Interviewer: The target is the Mu-like prophage FluMu N-terminal domain-containing protein from Alphaproteobacteria: MAQYHVKNGSHVAKAFKVRGGHRVVPAGKEADIVDAKELTEAQIEAFEREGVKVKAKGGKAKTGQPELDPTALRAVHHGGGRFDIVQGDEVLASGLSKADADAFSAMSEEEKAEYVKATKT

The starting nanobody, numbered sequentially along its chain, is: QVQLVESGGGLVQAGDSLRLSCAASGLPFAAYAMGWFRQAPGREREFVASISQLGAETYGTDSVKGRFAISRDNAKNTMYLQMNSLKPEDTAVYYCAAGRDYRPEGDYAYWGQGTQVTVSS

Predicted starting complex, target first:
Amino acid sequence: MAQYHVKNGSHVAKAFKVRGGHRVVPAGKEADIVDAKELTEAQIEAFEREGVKVKAKGGKAKTGQPELDPTALRAVHHGGGRFDIVQGDEVLASGLSKADADAFSAMSEEEKAEYVKATKT
Amino acid sequence: QVQLVESGGGLVQAGDSLRLSCAASGLPFAAYAMGWFRQAPGREREFVASISQLGAETYGTDSVKGRFAISRDNAKNTMYLQMNSLKPEDTAVYYCAAGRDYRPEGDYAYWGQGTQVTVSS
Repeated sequence: MAQYHVKNGSHVAKAFKVRGGHRVVPAGKEADIVDAKELTEAQIEAFEREGVKVKAKGGKAKTGQPELDPTALRAVHHGGGRFDIVQGDEVLASGLSKADADAFSAMSEEEKAEYVKATKT
Repeated sequence: QVQLVESGGGLVQAGDSLRLSCAASGLPFAAYAMGWFRQAPGREREFVASISQLGAETYGTDSVKGRFAISRDNAKNTMYLQMNSLKPEDTAVYYCAAGRDYRPEGDYAYWGQGTQVTVSS
């Protein structure tokens, strides 16, 4: 997923695909679009032809912008009310409750890394 | 070599408190749910309390509810059982155990050697 700053200088609202749906930038307005589907150069050029300026925002993704990160730590539902902690395709812990999964998901990235380190010793 | 080592047992009077510890080595402690079991002479081993991998859920048998509290410190690879308002019927050898499923009816693969708790009237 990518991040853009959009300035909509056209007369029509523009929708941008993001995680969980779409973000609309009304006519004559501007906004930062986070977790957006990556736009091709051709798509960006098409927007500019319509008066919609789209700039990619570089920088550190505090909110978790990488689409595929093989080191990403996630709590995932396994079925039967049990949850796994995974890193990429590797299962680091299994048989967790939903409450444990929620607790893990609420941890900072540093705390998650410390938990993962503890699961490997 | 997996080792679970209980400590903190002893001889106390009814109404007293004790804190048991279970120190774990040779396993990724944070990936295991932990439990306390006890066995009095001439009786079958019985479940006392258990705690999920991250500690967000705990379980306890009816006879210890409100008196015993289970906890864990994953950074120290240690589980605890705080036993308050002890009664003579709490007299038993207490064992710690480790398993992969957060549910108390799950299988426990590793067991400690036990610590004696004796409560006199």

Designer: Every structure and outcome here is a computed prediction, and none comes from an assay.

Interviewer: Take L to Q at binder position 54, in CDR2. The leucine rests against target D100, F104, M107 and Y115, and its backbone hydrogen-bonds to D100. How is the predicted favourability of binding affected?

Designer: It goes down sharply, and no reliable bound structure emerges. That patch is largely hydrophobic, so burying a polar amide there is probably costly.

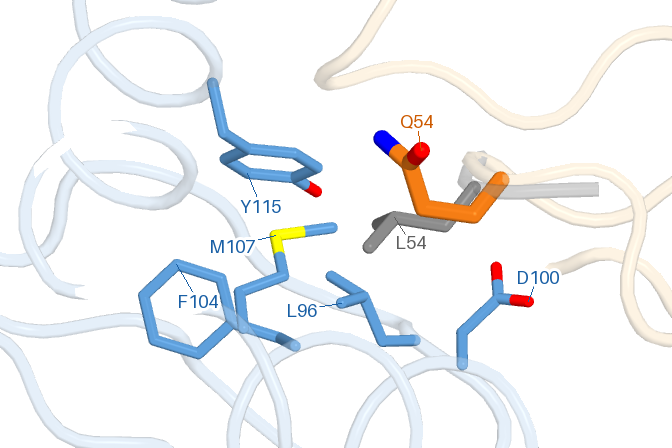
L to Q at position 54 beside target D100, F104, M107 and Y115, with the old side chain gray, the new one orange and target residues blue. Only one of the repeated predictions is pictured each time, with dashes for its possible hydrogen bonds; only those that persist from model to model count as bonds in the text.

Interviewer: What's the verdict on Y to R at position 102, in CDR3? The tyrosine lies against target R82, L96 and S97, with a backbone hydrogen bond to G95.

Designer: Neutral. Predicted binding is about unchanged. The arginine keeps only the S97 contact, and binder Q53 loses hold of target S94 and L96. The tyrosine's contacts seem dispensable.

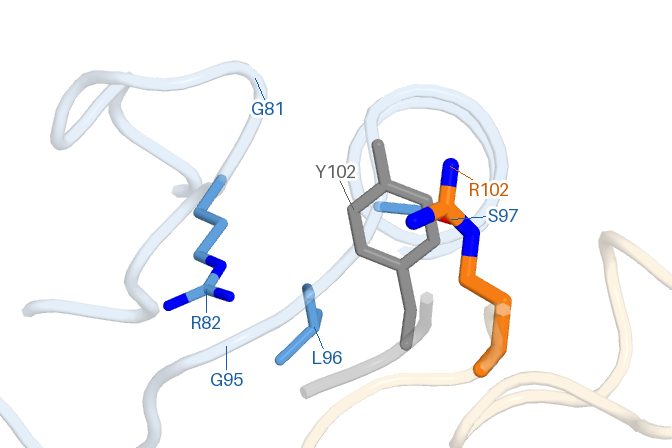
Y to R at position 102, with target R82, G95, L96 and S97.

Interviewer: Judge L to G at position 27, in CDR1, where the leucine just grazes target T121. Does predicted binding drop?

Designer: No, it holds steady. Glycine grazes T121 too, so this peripheral side chain probably contributes little.

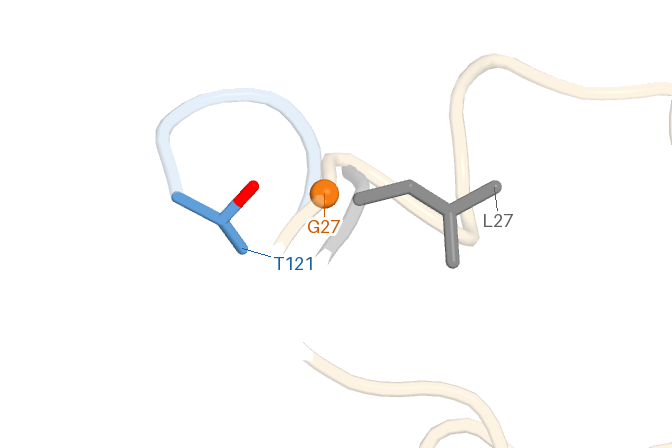
L to G at position 27, with target T121.

Interviewer: Now A to S at position 30, in CDR1, with L to M at 54. The alanine touches target Y115 and A118, its backbone hydrogen-bonding to Y115, and the leucine occupies the hydrophobic patch. How does binding respond?

Designer: It is predicted to fall steeply, with no dependable placement on the target. Serine adds polarity and methionine adds flexibility, both near Y115, but I can't separate their effects.

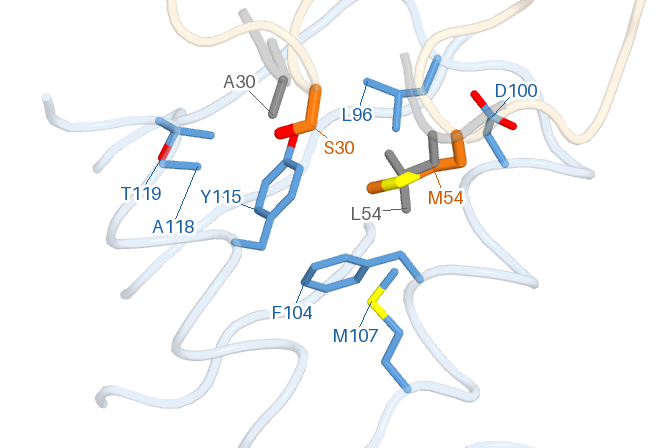
A to S at position 30 and L to M at 54, with target F104, M107, Y115 and A118.

Interviewer: What's the verdict on R to S at binder position 100, in CDR3? The arginine only brushes target S94 and G95.

Designer: Neutral, with similar predicted binding. Serine still skims G95. Binder Q53 loses its contacts with target S94 and L96, and binder Y102 its bond to target G95, apparently at little cost.

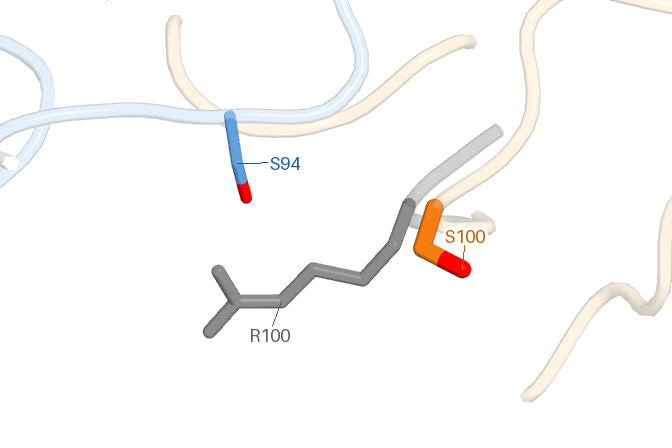
R to S at binder position 100, with target S94.

Interviewer: Judge A to P at position 30, replacing that alanine against target Y115 and A118. Does binding drop?

Designer: No, the prediction stays level. Proline touches both residues, though the hydrogen bond to Y115 goes, as does binder A31's contact with target T119. A compact nonpolar side chain seems sufficient here.

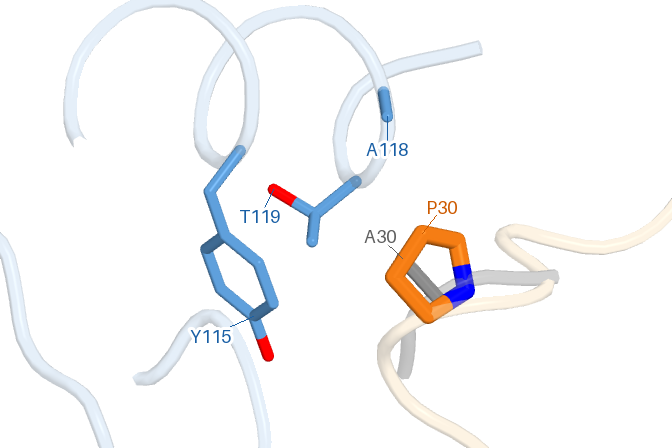
A to P at position 30, with target Y115, A118 and T119.

Interviewer: How is predicted binding affected by Y to I at position 102, replacing the tyrosine along target R82, G95, L96 and S97?

Designer: It goes up, making this the best design so far. Yet isoleucine makes no lasting contact, and binder Q53 again loses target S94 and L96. The contacts don't explain the gain.

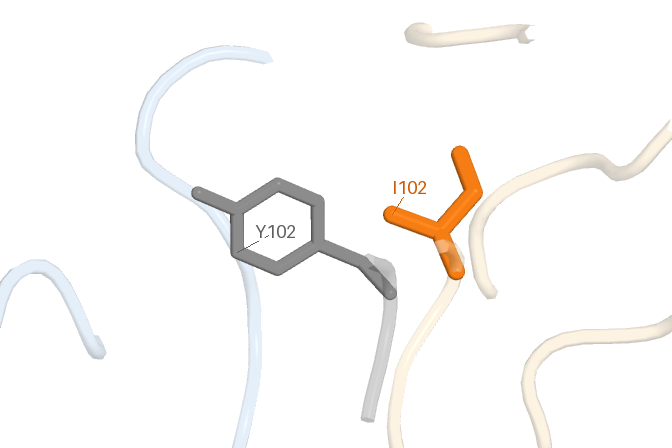
Y to I at position 102, with the old binder laid onto the new pose and no target residue near enough to draw.

Interviewer: With I102 in place, what's the verdict on Q to R at position 53, in CDR2, plus R to Y at 103, in CDR3? The glutamine hydrogen-bonds to target G95's backbone and, through its own backbone, to D100. The arginine has no stable contact.

Designer: Favourable: predicted binding improves, and both mutations carry forward. Binder R53 keeps those bonds and adds target S94's backbone, while Y103 makes no stable contact. Arginine's long reach and hydrogen-bond donors may suit exposed backbone carbonyls, but this mutant can't apportion the credit.

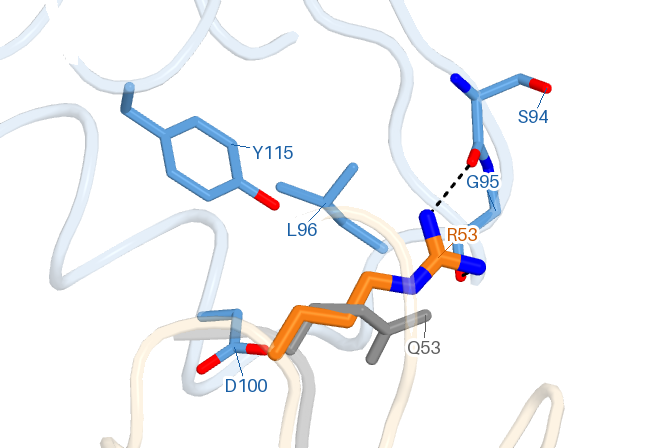
Q to R at position 53, with target S94, G95 and D100.

Interviewer: Judge A to W at position 30 with A to R at 56, in CDR2. The first alanine touches target Y115, A118 and T119, the second A99 and D100, and their backbones bond to Y115 and D100 respectively. Does binding drop?

Designer: Yes, it is predicted to drop heavily, leaving no trustworthy complex. Both put bulk where a methyl group sat against target helices, so crowding at either is plausible.

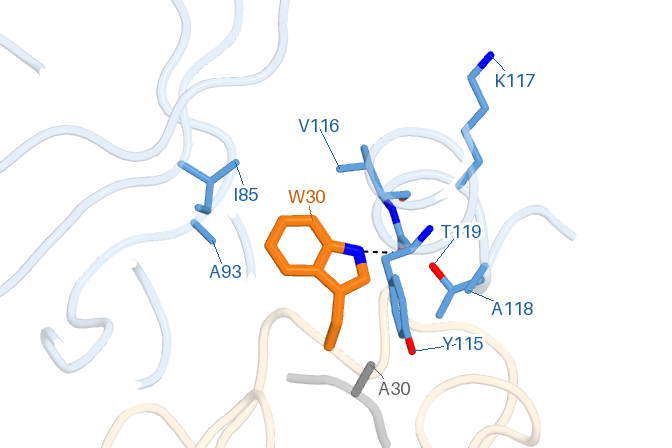
A to W at position 30, with target Y115, A118 and T119.

Interviewer: How is predicted binding affected by R to L at position 53, where the arginine bonds to the backbone of target S94 and G95?

Designer: It goes down. Leucine lies against G95 and L96 and keeps the backbone bond to D100, while binder P28 and E57 gain contacts with target T121 and S97. Nonpolar contact apparently can't replace the arginine's hydrogen bonds.

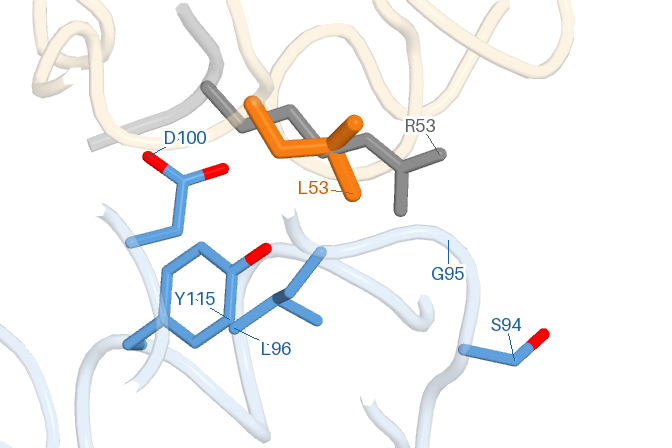
R to L at position 53, with target S94, G95 and L96.

Interviewer: And the verdict on R to N at position 53, replacing that same link to target S94 and G95?

Designer: Unfavourable, with weaker predicted binding. Only the backbone bond to target D100 remains. Asparagine can donate hydrogen bonds but is probably too short to reach the strand.

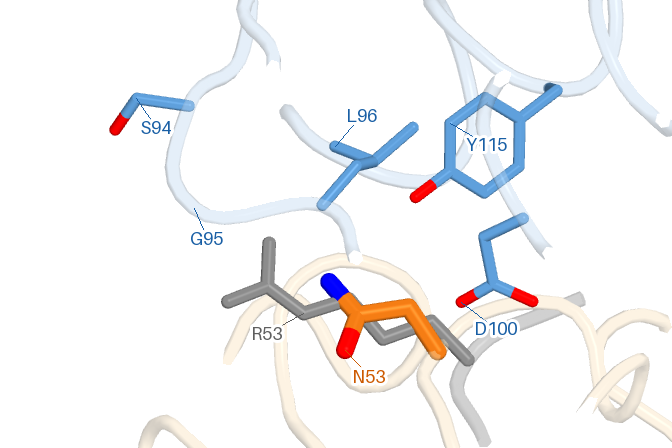
R to N at position 53, with target S94, G95 and D100.

Interviewer: Judge L to I at position 54, against target D100, F104, M107 and Y115. Does predicted binding drop?

Designer: No, it holds steady. Isoleucine preserves all those contacts and the backbone bond, suggesting the patch accepts either branched hydrophobic side chain. The best design so far keeps leucine.

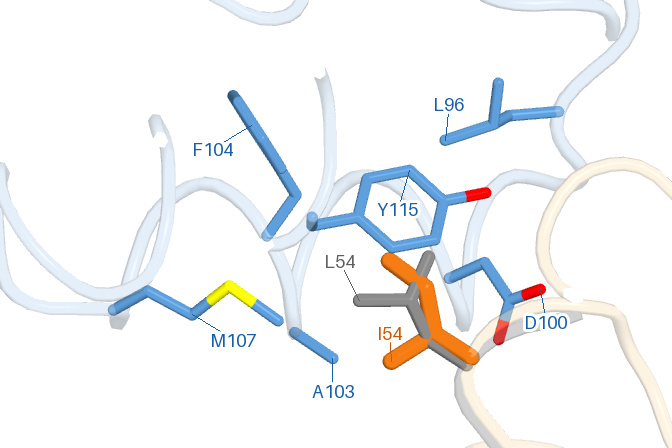
L to I at position 54, with target D100, F104, M107 and Y115.

Interviewer: What does I to D at position 102 do to binding? The isoleucine has no persistent contact with the target.

Designer: It is predicted to strengthen it, and this becomes the best design so far. Aspartate touches target L96 and S97, hydrogen-bonds to S97's backbone and restores the backbone bond to G95. Binder R53 gains contact with target L96 and Y115, and binder P28 with T121, while binder A30 loses A118 and T119. The new bonds may anchor CDR3 enough to outweigh the like charge of nearby target D100.

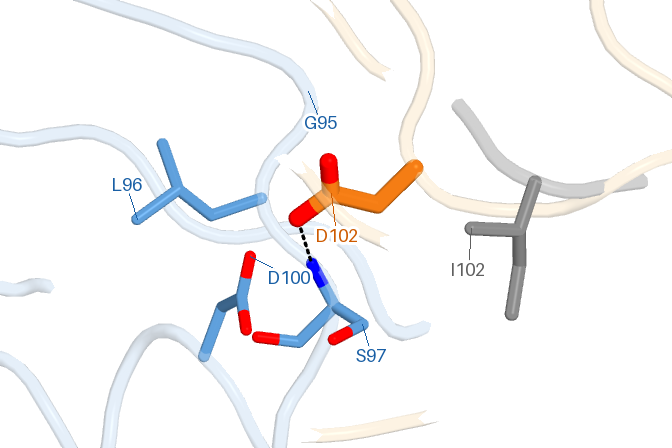
I to D at position 102, with the old binder laid onto the new pose beside target G95, L96, S97 and D100.

Interviewer: What's the verdict on R to S at position 53 with D to E at 101, in CDR3? The arginine engages target S94, G95, L96, D100 and Y115, and the aspartate forms a salt bridge with target R82.

Designer: Strongly unfavourable, with much weaker predicted binding. Glutamate keeps the bridge, but serine bonds only to target D100. Binder A30 loses its bond to target Y115, and binder Y103 its contact with target G81. The other position 53 mutants make me suspect the arginine's loss, though glutamate may contribute.

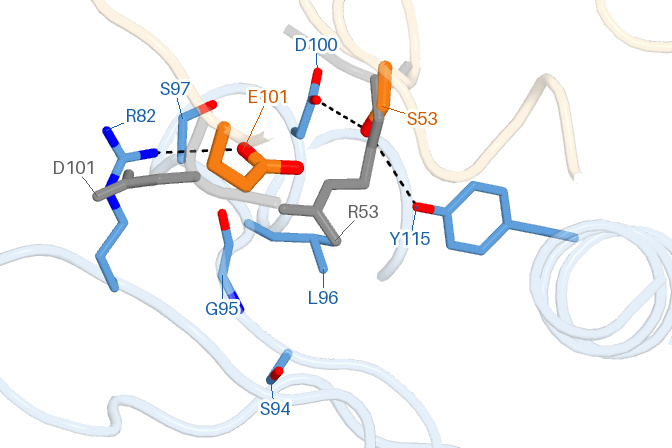
R to S at position 53 and D to E at 101, with target R82, S94, G95 and D100.

Interviewer: Judge Y to F at position 108, in CDR3, where the tyrosine makes no sustained target contact. Does predicted binding drop?

Designer: Yes, it drops a long way. Phenylalanine makes no sustained contact either. Binder Y103 loses a hydrogen bond to target K98's backbone, while binder A30 regains target A118. The hydroxyl may support the loop's shape, but the contacts alone don't explain so large a loss.

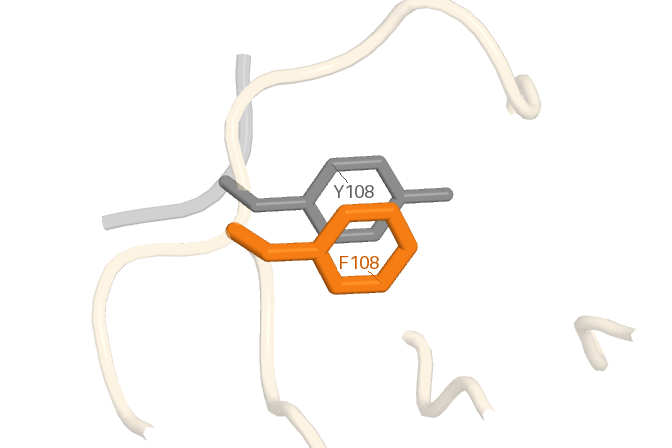
Y to F at position 108, with no target residue near enough to draw.

Interviewer: Which design comes out best overall?

Designer: The one with R53, D102 and Y103, which has a confidently modelled interface and is predicted to bind far better than the start: QVQLVESGGGLVQAGDSLRLSCAASGLPFAAYAMGWFRQAPGREREFVASISRLGAETYGTDSVKGRFAISRDNAKNTMYLQMNSLKPEDTAVYYCAAGRDDYPEGDYAYWGQGTQVTVSS

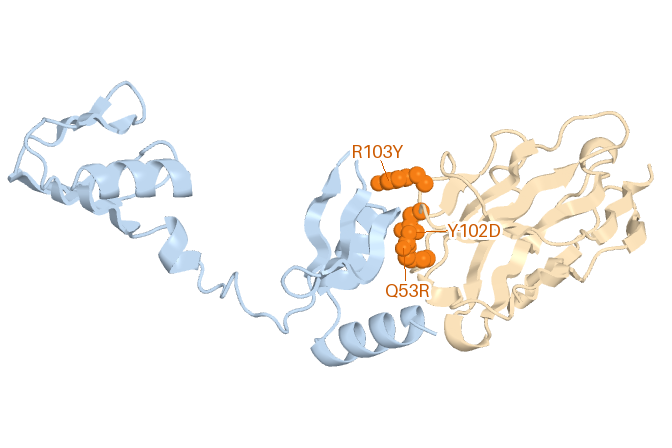
The final complex, with the target pale blue, the binder pale orange and side chains that differ from the start as orange spheres.

Interviewer: What does this target want from a binder?

Designer: The predictions favour a CDR2 that grips target D100 through binder S52 and the backbone of positions 53, 54 and 56. Position 54 suits leucine or isoleucine against target F104, M107 and Y115, and position 53 a long hydrogen-bond donor, best arginine, reaching the target backbone at S94 and G95.

In CDR3, they favour aspartate at 102 along target G95 to S97. The best model also pairs binder D101 and E105 with target R82, and bonds binder Y103 to the target backbone at G81 and K98, though those roles aren't tested separately. In CDR1, alanine or proline at 30 fits against target Y115.

They argue against glutamine at 54, shorter or nonpolar replacements for R53, adding bulk at 30 and 56 together, and removing binder Y108's hydroxyl, even though that residue has no steady hold on the target.